The target is small ribosomal subunit protein bS6 from an unclassified Spirochaetota bacterium.

Target sequence: MKKYEMMVIYNTEERPLEETKTFVKDTFSSNNIKVIDEKDMGMRELAYLINKKKRGYYYLFNFEAEPASIKEMNAAFKLYKGIFKNLVLVQE

Starting minibinder: SRREEELIALIELLAKYGVDVSKLEDAKDVSAYLYRKDGKPYLLVEDKNGKTLIEEEVSEDFWYELMAFLVASGLAKSVYNVKYAEQ

All structures and binding outcomes here come from computed models of the complex, and none is measured.

The first trial, V71E, is predicted to bind more weakly than the starting design. It puts a charge in place of a hydrophobic side chain on the binder's second helix. Neither version has a reliable placement on the target, so contacts cannot explain the difference.

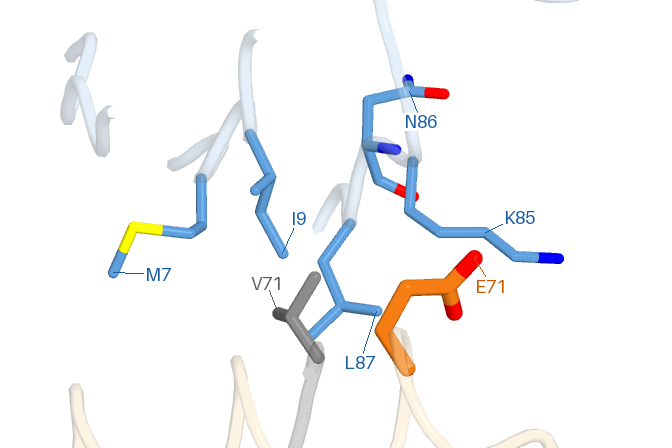
V71E near target Met7, Ile9 and Leu87, with the old side chain gray, the new one orange and target residues blue. Here and below, any dashes link polar atoms that lie close in one sampled model; only those that persist from model to model count as bonds in the text.

Y80Q leaves predicted binding about the same. Exchanging this loop's aromatic ring for an amide still gives no dependable binding position, and the starting design remains the parent.

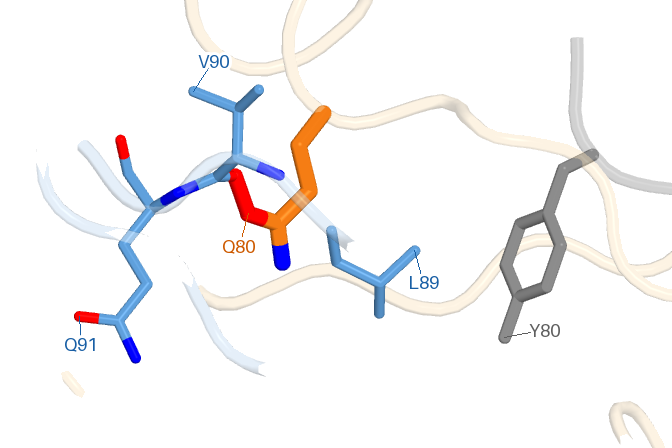
Y80Q near target Leu89, Val90 and Gln91, with the old binder overlaid on the new pose.

E6L+K16L+V71I is a poorer predicted binder. The replacements remove two charges from the first helix and enlarge position 71, but the complex remains too uncertain to single out a cause.

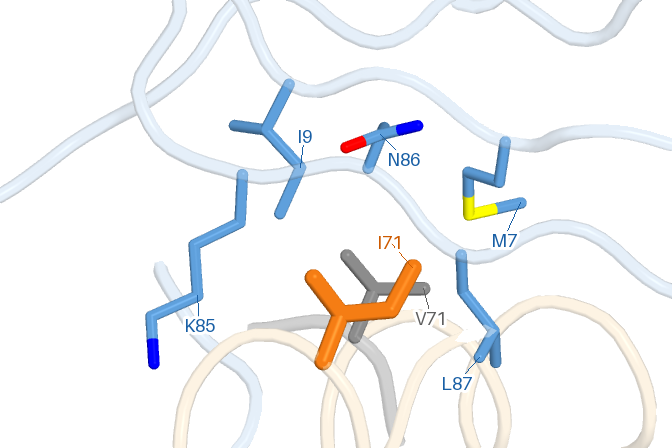
V71I beside target Met7, Ile9, Lys85, Asn86 and Leu87.

With F62A+Y80Q, predicted binding is essentially unchanged. The binder gives up two aromatic rings and still does not settle on the target.

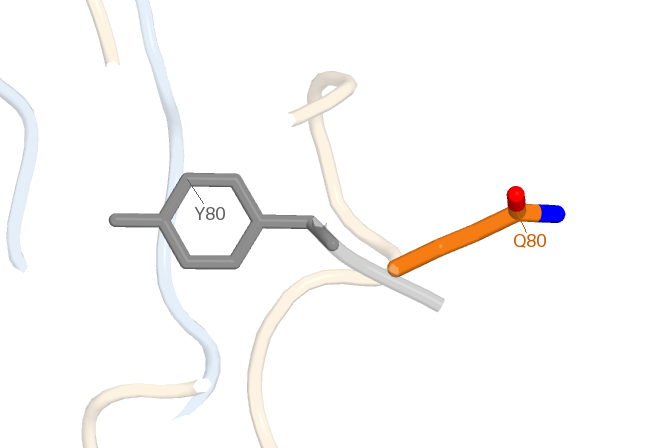
Y80Q with the old binder overlaid on the new pose and no target residue near enough to draw.

W63Y is predicted to bind more tightly and becomes the parent. The model now places the binder with confidence, and its Tyr63, on the second helix, hydrogen-bonds to Glu5 on a target strand. The tyrosine hydroxyl suits a carboxylate and may help anchor the helix.

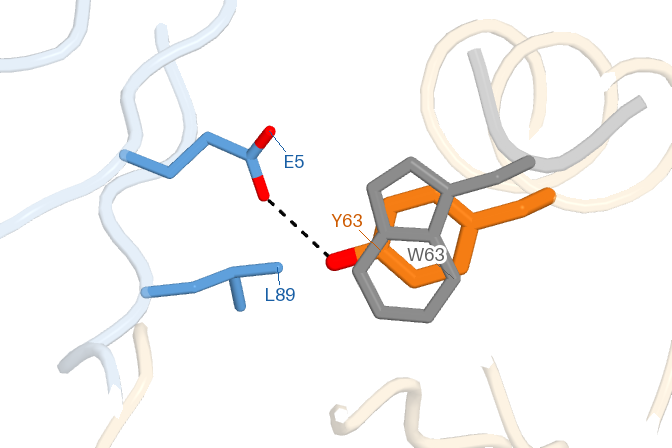
W63Y with target Glu5 and Leu89.

M67F+V71A improves predicted binding and is carried forward. Binder Met67 lay against target Glu5, Met7 and Leu89; phenylalanine keeps these and adds Met6, Leu60 and Leu87, a broad ring covering a largely hydrophobic patch of sheet. Binder Ala71 retains target Met7, Ile9 and Leu87 but gives up Lys85 and Asn86.

Binder Glu6, Phe69 and Ala72 also gain contacts with the target loop at Ala47 and Tyr48. The large and small side chains may together seat the helix better, though this trial cannot divide the credit.

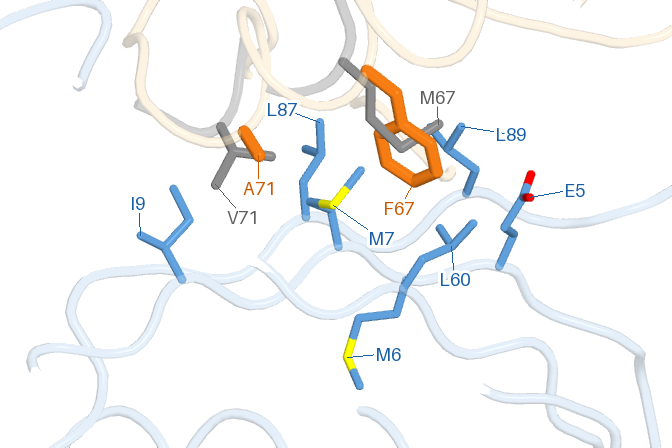
M67F+V71A against target Glu5, Met6, Met7, Ile9, Leu60, Leu87 and Leu89.

The next trial, L70N, is predicted to bind more weakly. Both side chains only graze target Leu87, but binder Tyr64 stops packing against target Glu5, and binder Glu65 loses its salt bridge to target Arg44. Asparagine favors helices less than leucine does, so it may disturb the helix that presents those residues.

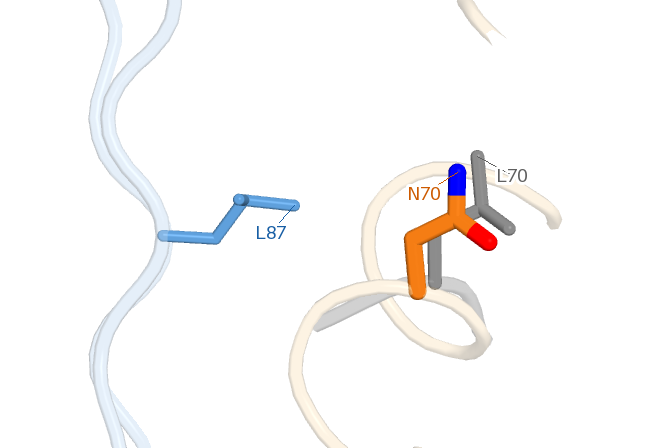
L70N beside target Leu87.

F69V+A71V also makes a poorer predicted binder. Binder Phe69 rested on target Ala47, whereas valine finds no lasting partner. Binder Val71 regains target Lys85 and Asn86, while the salt bridge to target Arg44 disappears. The lost ring, the extra bulk at 71 or both could be responsible.

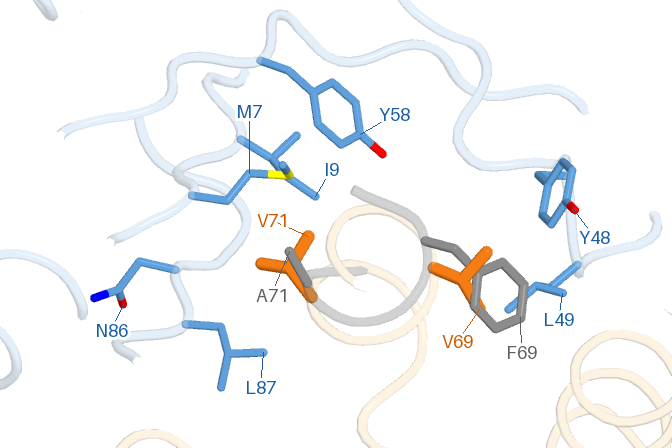
F69V+A71V with target Met7, Ile9, Tyr48, Leu49, Tyr58, Asn86 and Leu87.

For L34H+A76R, the prediction is weaker binding. Histidine on the binder's first strand keeps leucine's contact with target Leu89. In the binder's loop, however, Ala76 lay against target Leu87, and arginine instead brings a positive charge close to target Lys85. The binder shifts, and its Ser73 backbone loses a hydrogen bond to that lysine. Repulsion is a plausible cause, although the histidine may contribute.

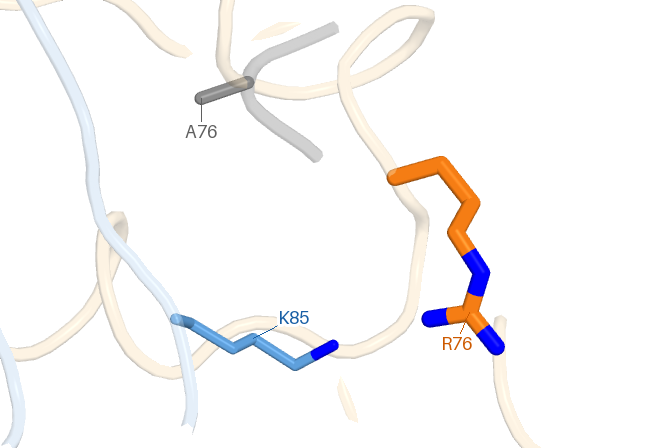
A76R near target Lys85, with the old binder overlaid on the new pose.

F67H is predicted to bind much more weakly. Histidine keeps most of phenylalanine's neighbors and even hydrogen-bonds to the backbone of target Leu87, but it no longer reaches target Leu60. Binder Tyr64 also loses its hydrogen bond to target Glu5. Burying a smaller, polar ring on this hydrophobic patch probably costs more than the new bond returns.

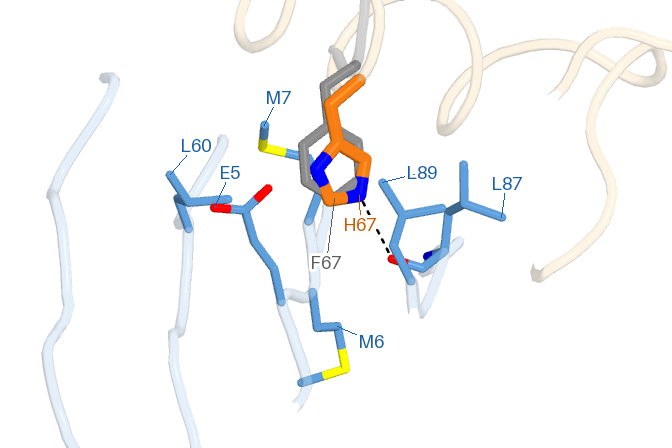
F67H among target Glu5, Met6, Met7, Leu60, Leu87 and Leu89.

A68M gives a better predicted binder and becomes the parent. Alanine on this turn of the binder's helix touched only target Tyr58; methionine extends to Met7, Met41 and Arg44 as well. Its flexible, nonpolar chain appears to fill space that alanine left empty. The gain comes despite losing the salt bridge to target Arg44 and some contacts with Tyr48, while binder Ala9 picks up target Leu49.

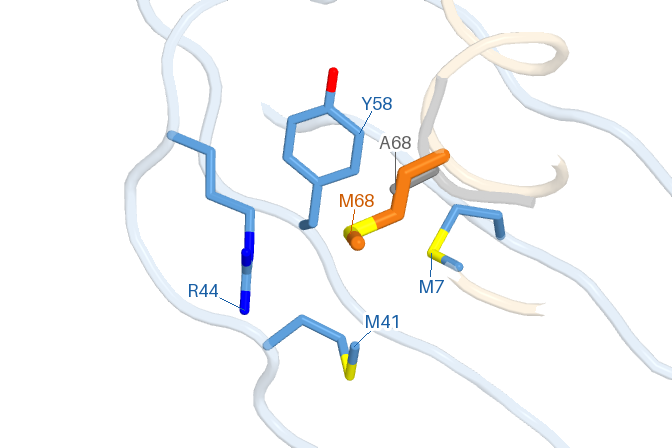
A68M with target Met7, Met41, Arg44 and Tyr58.

S78Q weakens predicted binding. Ser78, in a binder loop, sits against target Val88 and hydrogen-bonds to its backbone, whereas glutamine holds no stable contact. The binder moves, and its Val79 loses backbone hydrogen bonds to target Val88 and Val90. A short side chain seems to let this loop pair closely with the target strand.

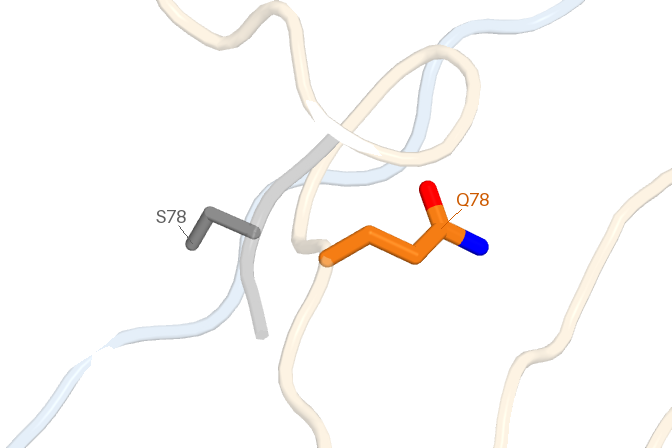
S78Q with the old binder overlaid on the new pose and no target residue within drawing range.

E6F+A71G+Y80A is a far poorer predicted binder. Binder Phe6 merely brushes target Tyr48, where glutamate had no persistent contact. Binder Gly71 trades alanine's packing on target Met7 and Leu87 for glancing contacts, and may loosen the helix.

Binder Tyr80 had rested on target Ile70 and hydrogen-bonded to Asn74 and, through its backbone, to Tyr4; alanine only skims target Val90. The backbone bond from binder Val79 to Val90 goes too. Either truncation could explain much of the drop.

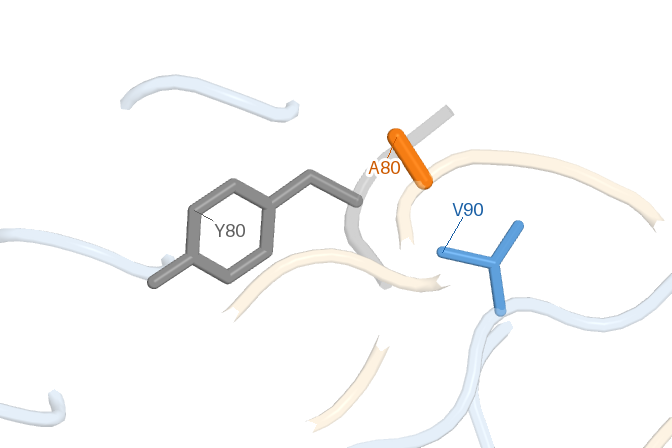
Y80A near target Val90, with the old binder overlaid on the new pose.

With F67L, the design is predicted to bind more weakly. Leucine keeps target Glu5, Met7, Leu87 and Leu89 but falls short of Met6 and Leu60. Since it is hydrophobic too, the result suggests that the site rewards the ring's size and shape as well.

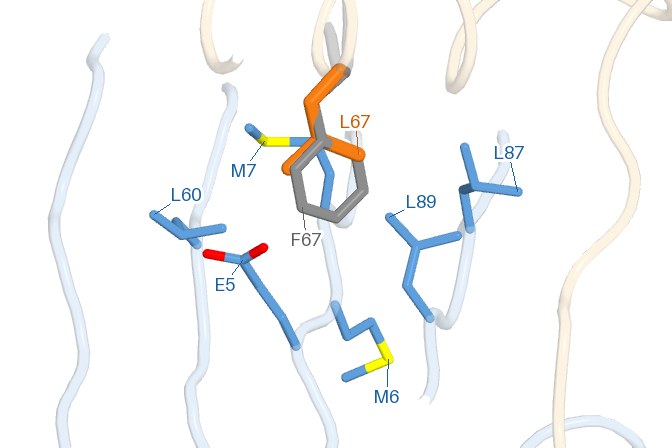
F67L among target Glu5, Met6, Met7, Leu60, Leu87 and Leu89.

D61E+G74V+A76G is predicted to bind more tightly and is adopted as the parent. The replaced residues do little directly: binder position 61 has no steady partner before or after, 74 still only grazes target Lys85, and 76 loosens its contact with target Leu87.

The added packing lies elsewhere, with binder Ala71 on target Ile9, binder Val79 on target Leu89 and binder Tyr80 on target Val88. The loop may settle more closely along the strand, but no single replacement can be credited.

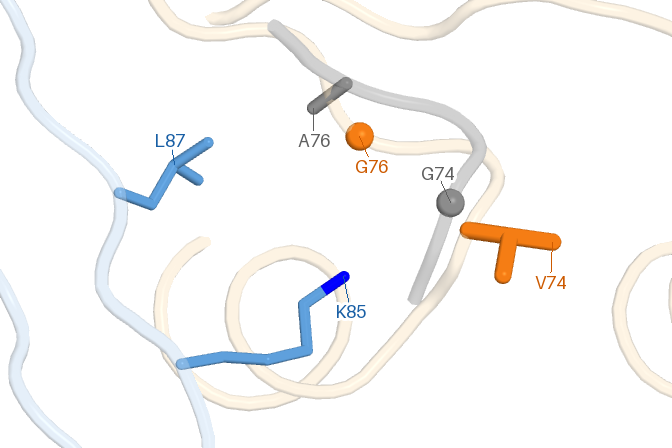
G74V+A76G beside target Lys85 and Leu87.

Tried on this parent, F67L again yields a poorer predicted binder. Leucine misses target Met6, Leu60 and now Leu87, while binder Met68 leaves target Met7 and binder Val79 leaves target Leu89. The ring appears to support the packing around it.

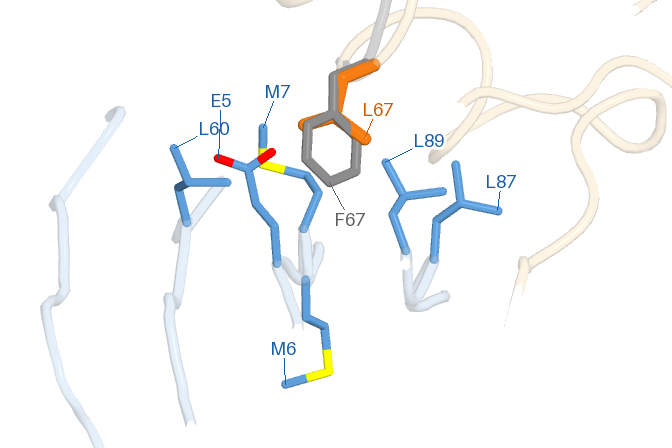
F67L on the updated parent, with target Met6, Leu60, Leu87 and their neighbors.

A repeat of S78Q is likewise predicted to bind more weakly. This time glutamine hydrogen-bonds to the backbone of target Asn86 and Val88 and lies against Leu87 instead of Val88. These contacts do not explain the loss, though fixing a long, flexible side chain in place may carry a cost.

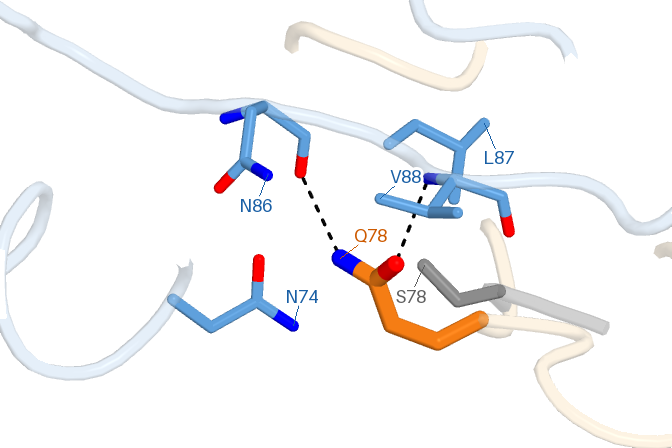
S78Q with target Asn74, Asn86, Leu87 and Val88.

A71W makes predicted binding far weaker. Binder Ala71 fits against target Met7, Ile9 and Leu87, and with tryptophan there the model can no longer place the binder reliably. The large ring system probably has no room between helix and sheet.

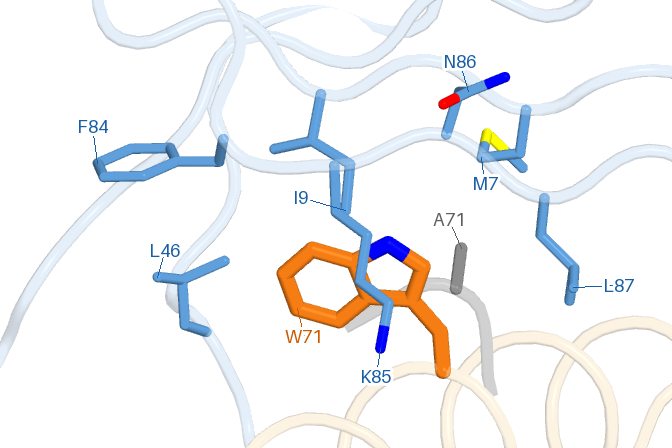
A71W with target Met7, Ile9, Leu46, Phe84, Lys85, Asn86 and Leu87.

The best design overall carries D61E+W63Y+M67F+A68M+V71A+G74V+A76G. It is a far better predicted binder than the start, and its interface is modelled with confidence.

Final sequence: SRREEELIALIELLAKYGVDVSKLEDAKDVSAYLYRKDGKPYLLVEDKNGKTLIEEEVSEEFYYELFMFLAASVLGKSVYNVKYAEQ

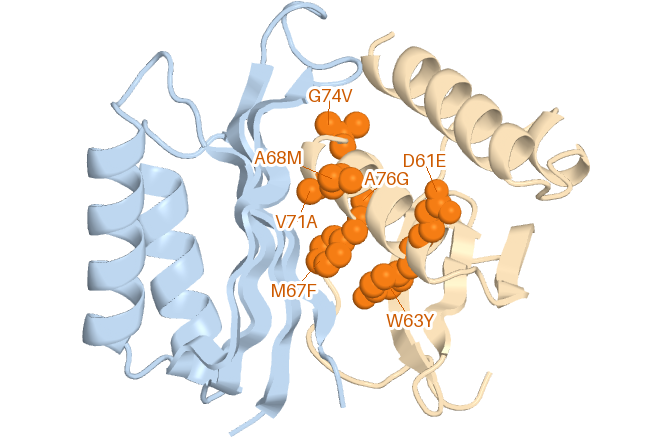
The final complex, with the target pale blue, the binder pale orange and side chains that differ from the start as orange spheres.

The predictions favor a binder helix laid across the target's hydrophobic sheet around Met7, Leu60, Leu87 and Leu89. On that helix they favor phenylalanine at 67, methionine at 68 reaching target Met41 and Tyr58, and a small alanine at 71. Binder Tyr63 and Tyr64 supply hydrogen bonds to target Glu5, while binder Phe69 and the first helix meet the target loop from Ala47 to Ile50.

Alongside, the models favor a binder loop paired with the target strand at Val88 to Val90. It has a short serine at 78, backbone hydrogen bonds from Val79, and Tyr80 reaching target Ile70 and Asn74. That tyrosine seemed dispensable only while the binder had no settled position.

The predictions argue against a smaller or polar side chain at binder position 67, asparagine at 70, bulk at 71 and glutamine at 78. On the less certain evidence of combined replacements, they also disfavor glycine at 71, trimming the rings at 69 or 80, and a positive charge facing target Lys85.